# Mutating a minibinder against bacterial archease

The target is a bacterial archease, or possibly one domain of it.

Target sequence: MDKIYELIDHTADLSIKVYGKDLEELLKNCSAAMMDVICDLNTIELKNQYSVSSSGNSEEELLVNLLQELLYLHEVKKLLFCKFEFKINDNIKNREVEGNVWGEEIDFSRHDLLNDIKGVTYSDLKVEHKNGKLSAKITFDI

Starting minibinder, 66 residues: MTKREFKARVERLMERYRRFSLEMNALMRFIAEALPGDPELAGFLIRAINDVKHELRKALGRLEAQ

Predicted complex (target, then binder):
Amino acid sequence: MDKIYELIDHTADLSIKVYGKDLEELLKNCSAAMMDVICDLNTIELKNQYSVSSSGNSEEELLVNLLQELLYLHEVKKLLFCKFEFKINDNIKNREVEGNVWGEEIDFSRHDLLNDIKGVTYSDLKVEHKNGKLSAKITFDI
Amino acid sequence: MTKREFKARVERLMERYRRFSLEMNALMRFIAEALPGDPELAGFLIRAINDVKHELRKALGRLEAQ
Repeated sequence: MDKIYELIDHTADLSIKVYGKDLEELLKNCSAAMMDVICDLNTIELKNQYSVSSSGNSEEELLVNLLQELLYLHEVKKLLFCKFEFKINDNIKNREVEGNVWGEEIDFSRHDLLNDIKGVTYSDLKVEHKNGKLSAKITFDI
Repeated sequence: MTKREFKARVERLMERYRRFSLEMNALMRFIAEALPGDPELAGFLIRAINDVKHELRKALGRLEAQ
């Protein structure tokens, strides 16, 4: 007898691997990759500049806090970004990033929102240092 | 309530969300570090936190658009 209902899997993840020559480039590339998952970067125009900042006690915490701030701006301020420039300032206890992102307000006639990212997960997140370069595996909760 | 008063209240809620969000990011880090032997539970708890944050951002986005 066939089932009269389906159980729907309510959990979905999307993982990406991102590289950078240093932490500033890694953060830039992670931010761009996250936005490309949300909306094709090629459809986003450089109309406005927005200041962003974040901090964390580790490279992983800094990365998560930065990406979650960009998600906030995207969802609450209805923004899309396609260009990123970051400067990192480290001290004994804290890593800080400041920078600018460029993009525009969402225009549903031009922008196709491909994924609705609920957040960045800490599970299995690690910034790896290898051969003088950095990489990170990032899992998004979709 | 005036449009100006409404907007000011929504801006205060958005500011409170940003502070709350940083605390929740720290909580997710703690969960991941505190439960290395139970990654399924850690994943569930972290997902629950992200779900709450996501619903709050959706609500704030709708209020901001008013």

One side of the target site is helical, with Tyr72 and Val76 set among Glu61, Asn65, Gln68, Glu69, Glu75 and Lys77. The other is made of strands and loops, including the stretch from Asp116 to Ser123 and the acidic pair Asp13 and Asp141. The binder meets this surface with two helices.

All structures and outcomes here are computed, so every statement about binding rests on prediction and none on experiment. Each step applies mutations to the parent, the best binder so far, and is compared with it.

## Step 1: p.Asn25Thr/p.Leu60Gln

Asn25, in binder helix 1, hydrogen-bonds to target Asn65, and Leu60, in helix 2, rests against target Val76. The variant scores far below the parent and is dropped. Thr25 only brushes the target, while Gln60 still meets Val76. Threonine may be too short for the hydrogen bond, and polar glutamine may suit valine less well than leucine does.

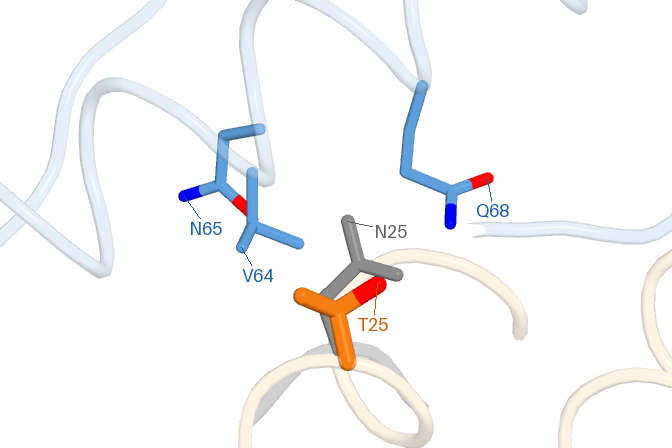
p.Asn25Thr beside target Val64, Asn65 and Gln68, with the old side chain gray, the new one orange and the target residues blue. The close-ups each come from a single predicted structure, whose polar contacts are dashed; the discussion ignores those that don't recur across predictions.

## Step 2: p.Met14Lys/p.Arg57Tyr

Met14 in helix 1 touches target Val76. Arg57 in helix 2 lies across target Tyr72, Glu75 and Val76, forming a salt bridge with Glu75 and a hydrogen bond to the Lys118 backbone. This pair scores far below the parent, which stays. The binder cannot be placed reliably, so its new contacts are unknown. Adding a charge beside Val76 and removing the partner of Glu75 are both plausible costs.

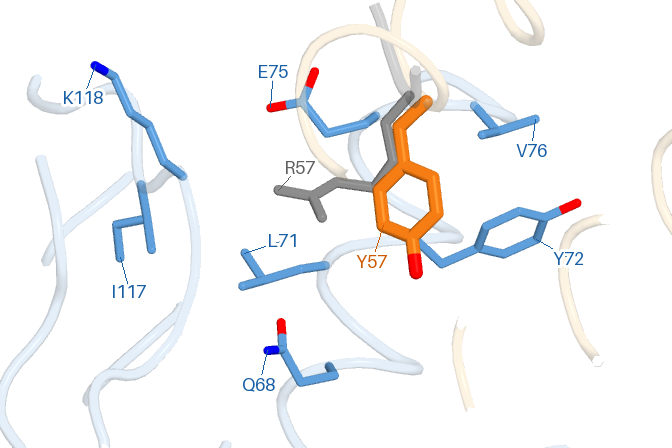
p.Arg57Tyr with target Tyr72, Glu75, Val76 and Lys118.

## Step 3: p.Arg47Glu/p.Asn50Ser

In helix 2, Arg47 pairs with target Asp13 and touches target Thr11 and Asp141. Asn50 sits over target Gly119 and hydrogen-bonds to the Val120 backbone. Scoring far below the parent, the variant is discarded. Glu47 brings a negative charge near target Asp141, Ser50 bonds to the target's Lys118 backbone instead, and binder Ile46 leaves target Thr121. Repulsion and the shifted backbone bond may both contribute.

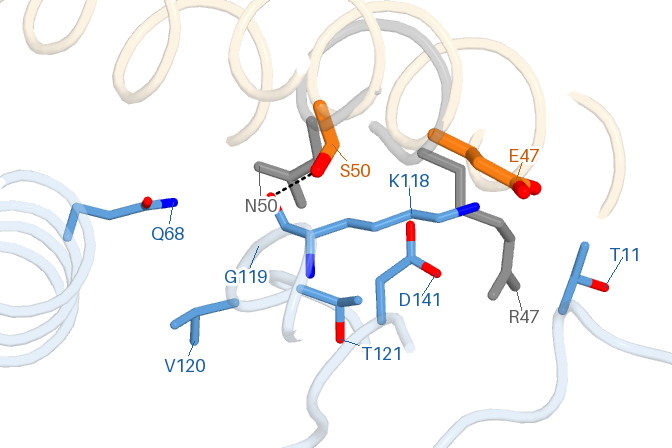
p.Arg47Glu/p.Asn50Ser with target Lys118, Gly119, Val120 and Asp141.

## Step 4: p.Arg57Tyr/p.Glu64Ala

Arg57 links target Glu75 to the Lys118 backbone, while Glu64, late in helix 2, grazes target Val76 and Lys77. The result scores far below the parent and is not kept. Tyr57 still covers target Tyr72, Glu75 and Val76 but makes neither polar link, and Ala64 has no lasting contact. Binder Asn25 and Ile46 also lose contacts. This suggests that bulk alone cannot replace the arginine, although its loss is not tested separately.

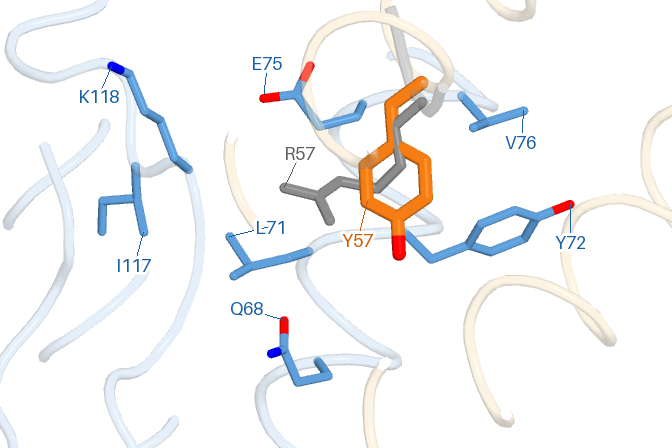
p.Arg57Tyr among target Leu71, Tyr72, Glu75, Val76 and Lys118.

## Step 5: p.Met14Arg/p.Arg47Tyr

Met14 leans on target Val76, and Arg47 forms a salt bridge with target Asp13. The variant scores far below the parent and is set aside. Arg14 hydrogen-bonds to target Tyr72 but sits near the positive charge of target Lys77. Tyr47 reaches Asp13 with a neutral hydrogen bond. The poorer charge matching probably outweighs the new bonds.

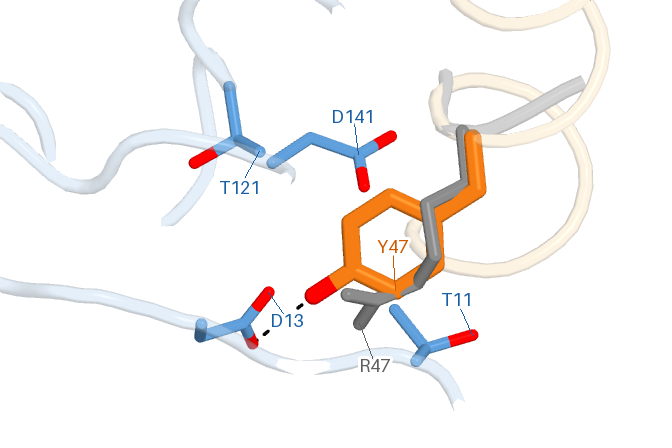
p.Arg47Tyr with target Thr11, Asp13, Thr121 and Asp141.

## Step 6: p.Ile46Leu/p.Arg57His

Ile46 in helix 2 touches target Thr121, and Arg57 pairs with target Glu75. The variant scores about level with the parent, which is retained. Leu46 moves onto target Tyr122. His57 covers target Tyr72 and Val76 and hydrogen-bonds to Glu75, which may preserve enough of the arginine's role. Elsewhere, binder Asn50 and His54 gain hydrogen bonds, possibly offsetting the one Asn25 loses.

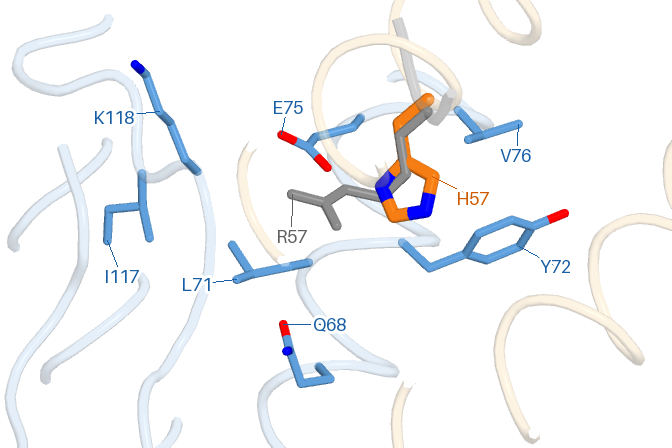
p.Arg57His with target Tyr72, Glu75, Val76 and Lys118.

## Step 7: p.Arg29Glu/p.Gly43Ala

Arg29 in helix 1 forms a salt bridge with target Glu61 and lies against target Tyr122. Gly43 in helix 2 skims target Ser123. The score is essentially unchanged, and the parent stays. Glu29 keeps the Tyr122 contact while facing the like charge of Glu61, and Ala43 finds no stable partner. That salt bridge appears dispensable, as surface ion pairs often are.

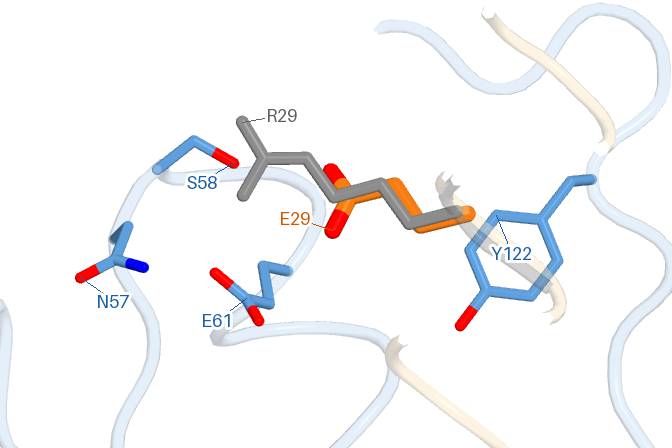
p.Arg29Glu near target Glu61 and Tyr122.

## Step 8: p.Arg29Phe/p.His54Lys

Arg29 contacts target Glu61 and Tyr122. His54 in helix 2 hydrogen-bonds to target Asp116 and rests on target Lys118. Together the mutations score far below the parent and are dropped. No dependable binding arrangement emerges, so contacts cannot explain the fall. A lysine next to target Lys118 might be repelled, or the rigid phenyl ring might fit poorly.

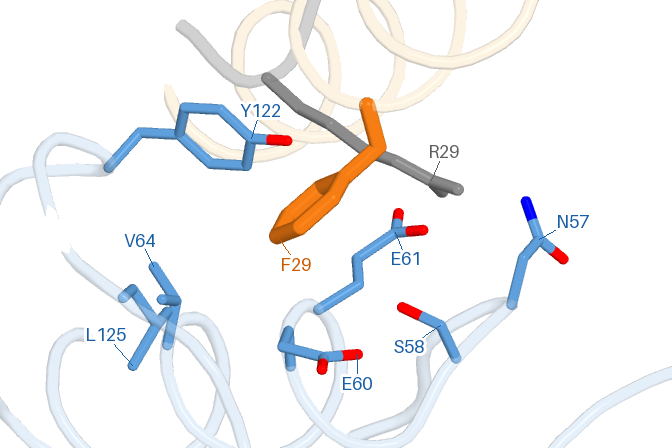
p.Arg29Phe with target Glu61, Val64, Tyr122 and Leu125.

## Step 9: p.Ala32Tyr/p.Gly61Met

Ala32 in helix 1 just reaches target Tyr122, and Gly61 in helix 2 lightly meets target Glu75, Val76 and Lys78. The variant scores far below the parent and goes no further. Its placement on the target is uncertain. One or both positions may lack room for such a large side chain.

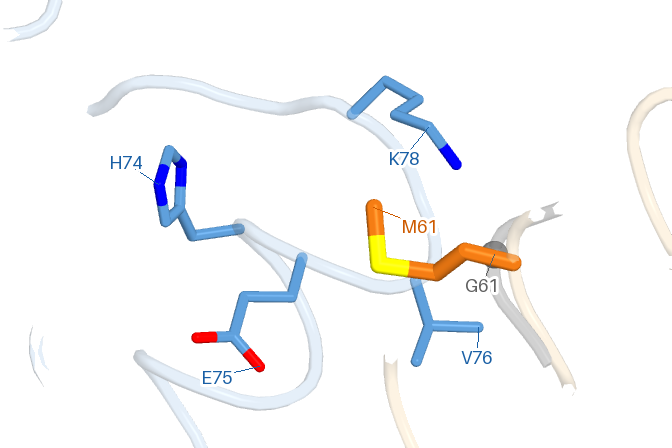
p.Gly61Met, laid onto the parent's pose, with target His74, Glu75, Val76 and Lys78.

## Step 10: p.Gly43Asn/p.Gly61Ala

Both glycines make only glancing contact, Gly43 with target Ser123 and Gly61 with target Glu75, Val76 and Lys78. The variant scores above the parent and replaces it. Asn43 hydrogen-bonds to Ser123, the Ala61 backbone bonds to Lys78, and binder Glu11 gains a salt bridge with target Lys77. The new polar links probably help, and replacing flexible glycines may steady helix 2. Neither mutation can be credited alone.

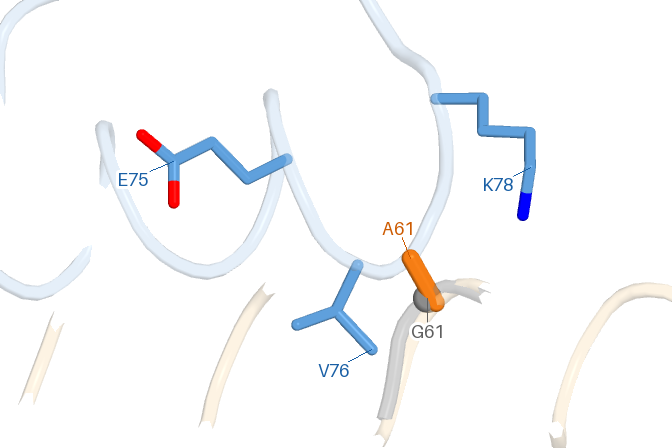
p.Gly61Ala with target Glu75, Val76 and Lys78.

## Step 11: p.Asn50Arg/p.Glu64Asn

In the new parent, Asn50 lies over target Gly119 and hydrogen-bonds to target Gln68 and the Val120 backbone. Glu64 pairs with target Lys77. The variant scores far below this parent and is rejected. It has no trustworthy placement. Arginine may be too long for a position so near the target backbone, and Asn64 has no charge to offer Lys77.

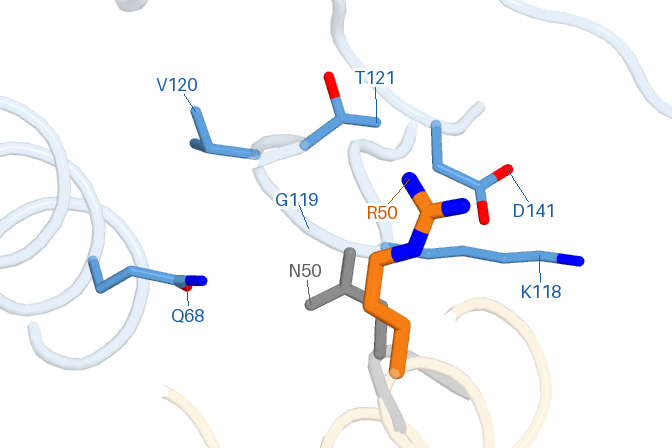
p.Asn50Arg with target Gln68, Gly119, Val120 and Asp141.

## Step 12: p.Leu22Thr/p.Arg29Asn

In helix 1, Leu22 touches target Asn65, and Arg29 engages target Glu61 and Tyr122. The pair scores far below the parent, which stands. Thr22 loses its contact, while Asn29 keeps both neighbours without the salt bridge. Binder Ile46 and Arg47 also lose packing. Since glutamate is tolerated at position 29 in step 7, suspicion leans toward Thr22, a smaller residue that favors helices less.

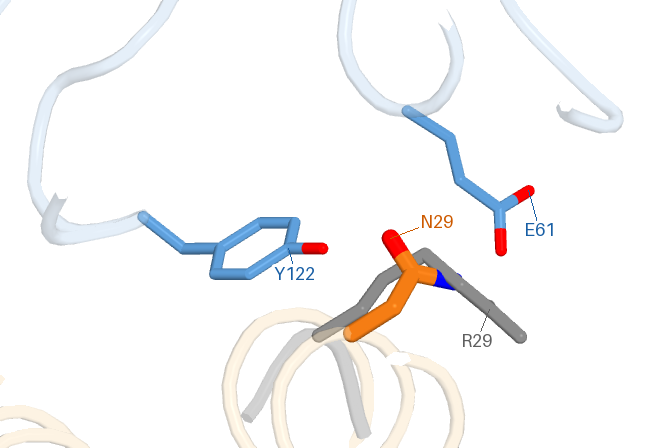
p.Arg29Asn with target Glu61 and Tyr122.

## Step 13: p.Arg57Gly/p.Glu64Leu

Arg57 covers target Tyr72 and Val76 and pairs with Glu75, while Glu64 pairs with target Lys77. The score falls far below the parent's, and neither mutation is kept. Gly57 and Leu64 hardly reach the target, and binder Glu11, Leu22 and Asn25 lose their earlier contacts. New packing against target Gln68 and Tyr122 apparently cannot make up for the lost salt bridges and coverage. Glycine may also loosen the helix.

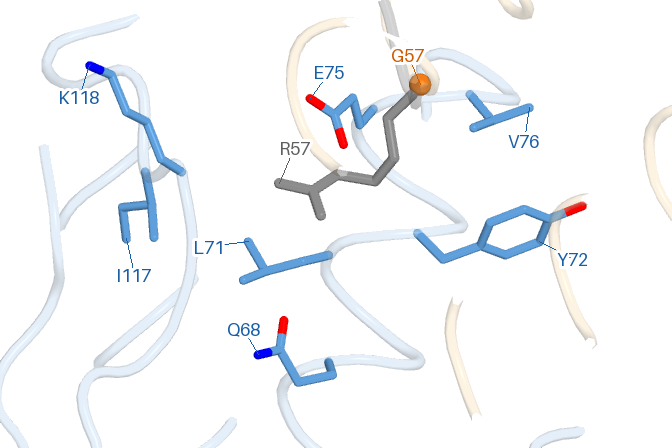
p.Arg57Gly with target Tyr72, Glu75, Val76 and Lys118.

## Step 14: p.Arg47Asn/p.Asn50Leu

Arg47 now pairs with both target Asp13 and Asp141, and Asn50 bonds to target Gln68 and the Val120 backbone. This variant scores far below the parent and is discarded. Asn47 scarcely reaches Asp141. Leu50 lies against target Gly119, Val120, Thr121 and Asp141, but its side chain cannot hydrogen-bond. Nonpolar contact seems a poor substitute for polar pairing here.

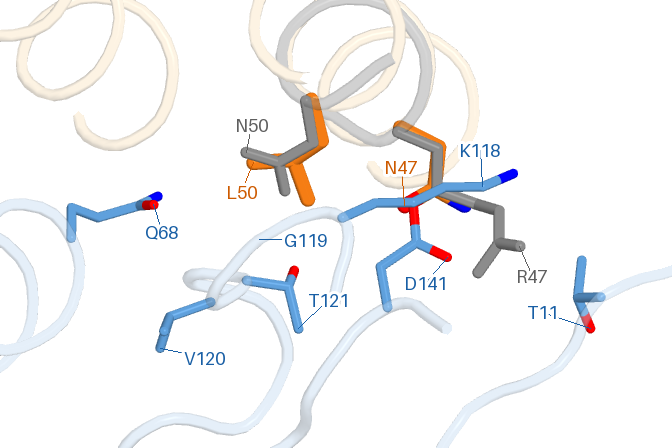
p.Arg47Asn/p.Asn50Leu with target Gln68, Gly119, Val120, Thr121 and Asp141.

## Step 15: p.Glu11Asp/p.Ile46Gln

Glu11 in helix 1 forms a salt bridge with target Lys77, and Ile46 rests on target Thr121. The variant scores above the parent, and both mutations carry forward. Gln46 touches target Thr121 and Tyr122 and hydrogen-bonds to the Tyr122 backbone. The shorter Asp11 makes no lasting contact, and binder Leu22 leaves target Asn65. The glutamine's backbone bond is the likelier source of the gain, though no variant isolates it.

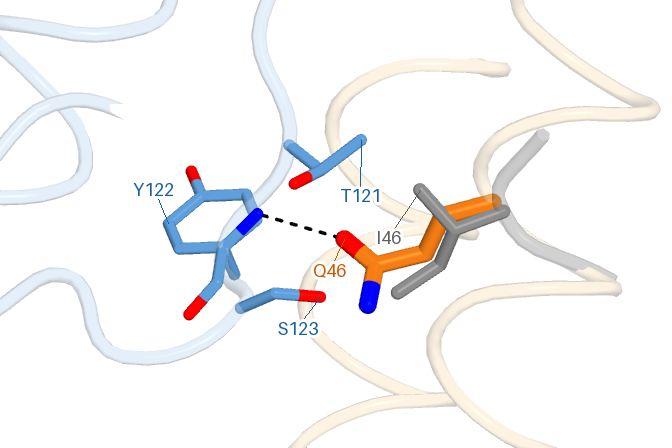
p.Ile46Gln with target Thr121, Tyr122 and Ser123.

## Step 16: p.Met14Ala/p.Ala48Glu

Met14 touches target Val76, while Ala48 in helix 2 has no regular target partner. The variant scores on a par with the parent, which remains. Ala14 only grazes target Tyr72, and Glu48 stays off the interface. Binder Leu22 regains target Asn65, and binder Glu64 settles against Val76, perhaps compensating for the missing methionine.

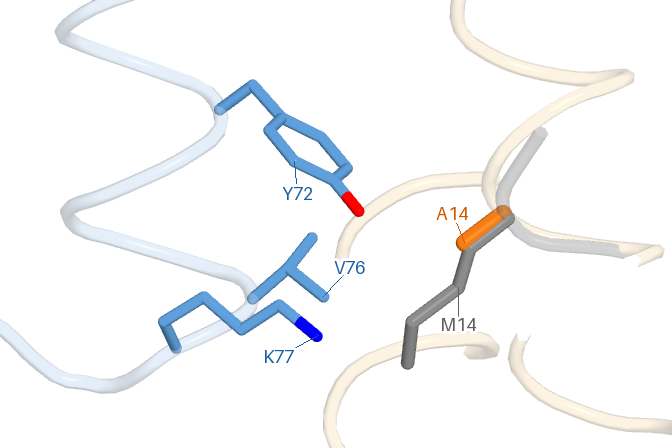
p.Met14Ala with target Tyr72, Val76 and Lys77.

## Final design: p.Glu11Asp/p.Gly43Asn/p.Ile46Gln/p.Gly61Ala

The best design combines steps 10 and 15. It scores far above the starting design, and its interface is predicted with confidence.

Final sequence: MTKREFKARVDRLMERYRRFSLEMNALMRFIAEALPGDPELANFLQRAINDVKHELRKALARLEAQ

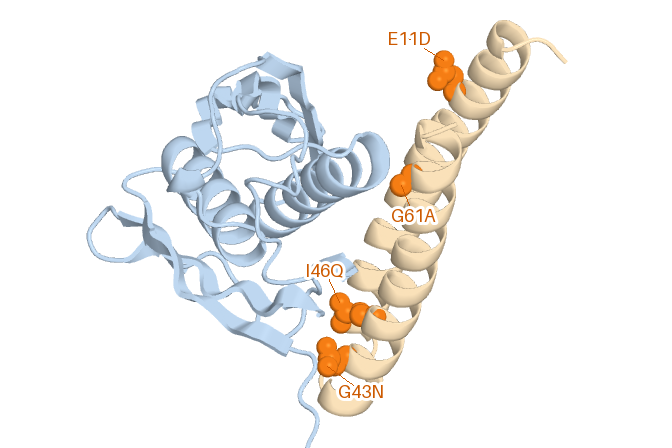
The final complex, with the target pale blue, the binder pale orange and the side chains that differ from the start as orange spheres.

## What the predictions favor

The predictions favor a binder whose helix 2 matches the target's polar groups. Arg47 faces target Asp13 and Asp141, and the compact amide of Asn50 meets target Gln68 and the Val120 backbone. Position 57 suits arginine or histidine, which cover target Tyr72 and Val76 while bonding to Glu75. The higher-scoring designs add amides at 43 and 46, reaching target Ser123 and the Tyr122 backbone, and a small alanine at 61.

In helix 1, the best design keeps Leu22 and the bond from Asn25 to target Asn65. Binder Tyr17 and Arg18 cover target Tyr72, and Met28 meets target Tyr122, although these three are never varied. The Met14 side chain and the salt bridges from binder positions 11 and 29 look less important.

Because mutations come in pairs, the cautions are inferences. The predictions disfavor acidic or neutral residues at binder position 47, serine, leucine or arginine at 50, tyrosine or glycine at 57, and positive charge at 14. They also argue against bulky residues at 32 and 61 together, and for leaving His54, Leu60 and Glu64 in place.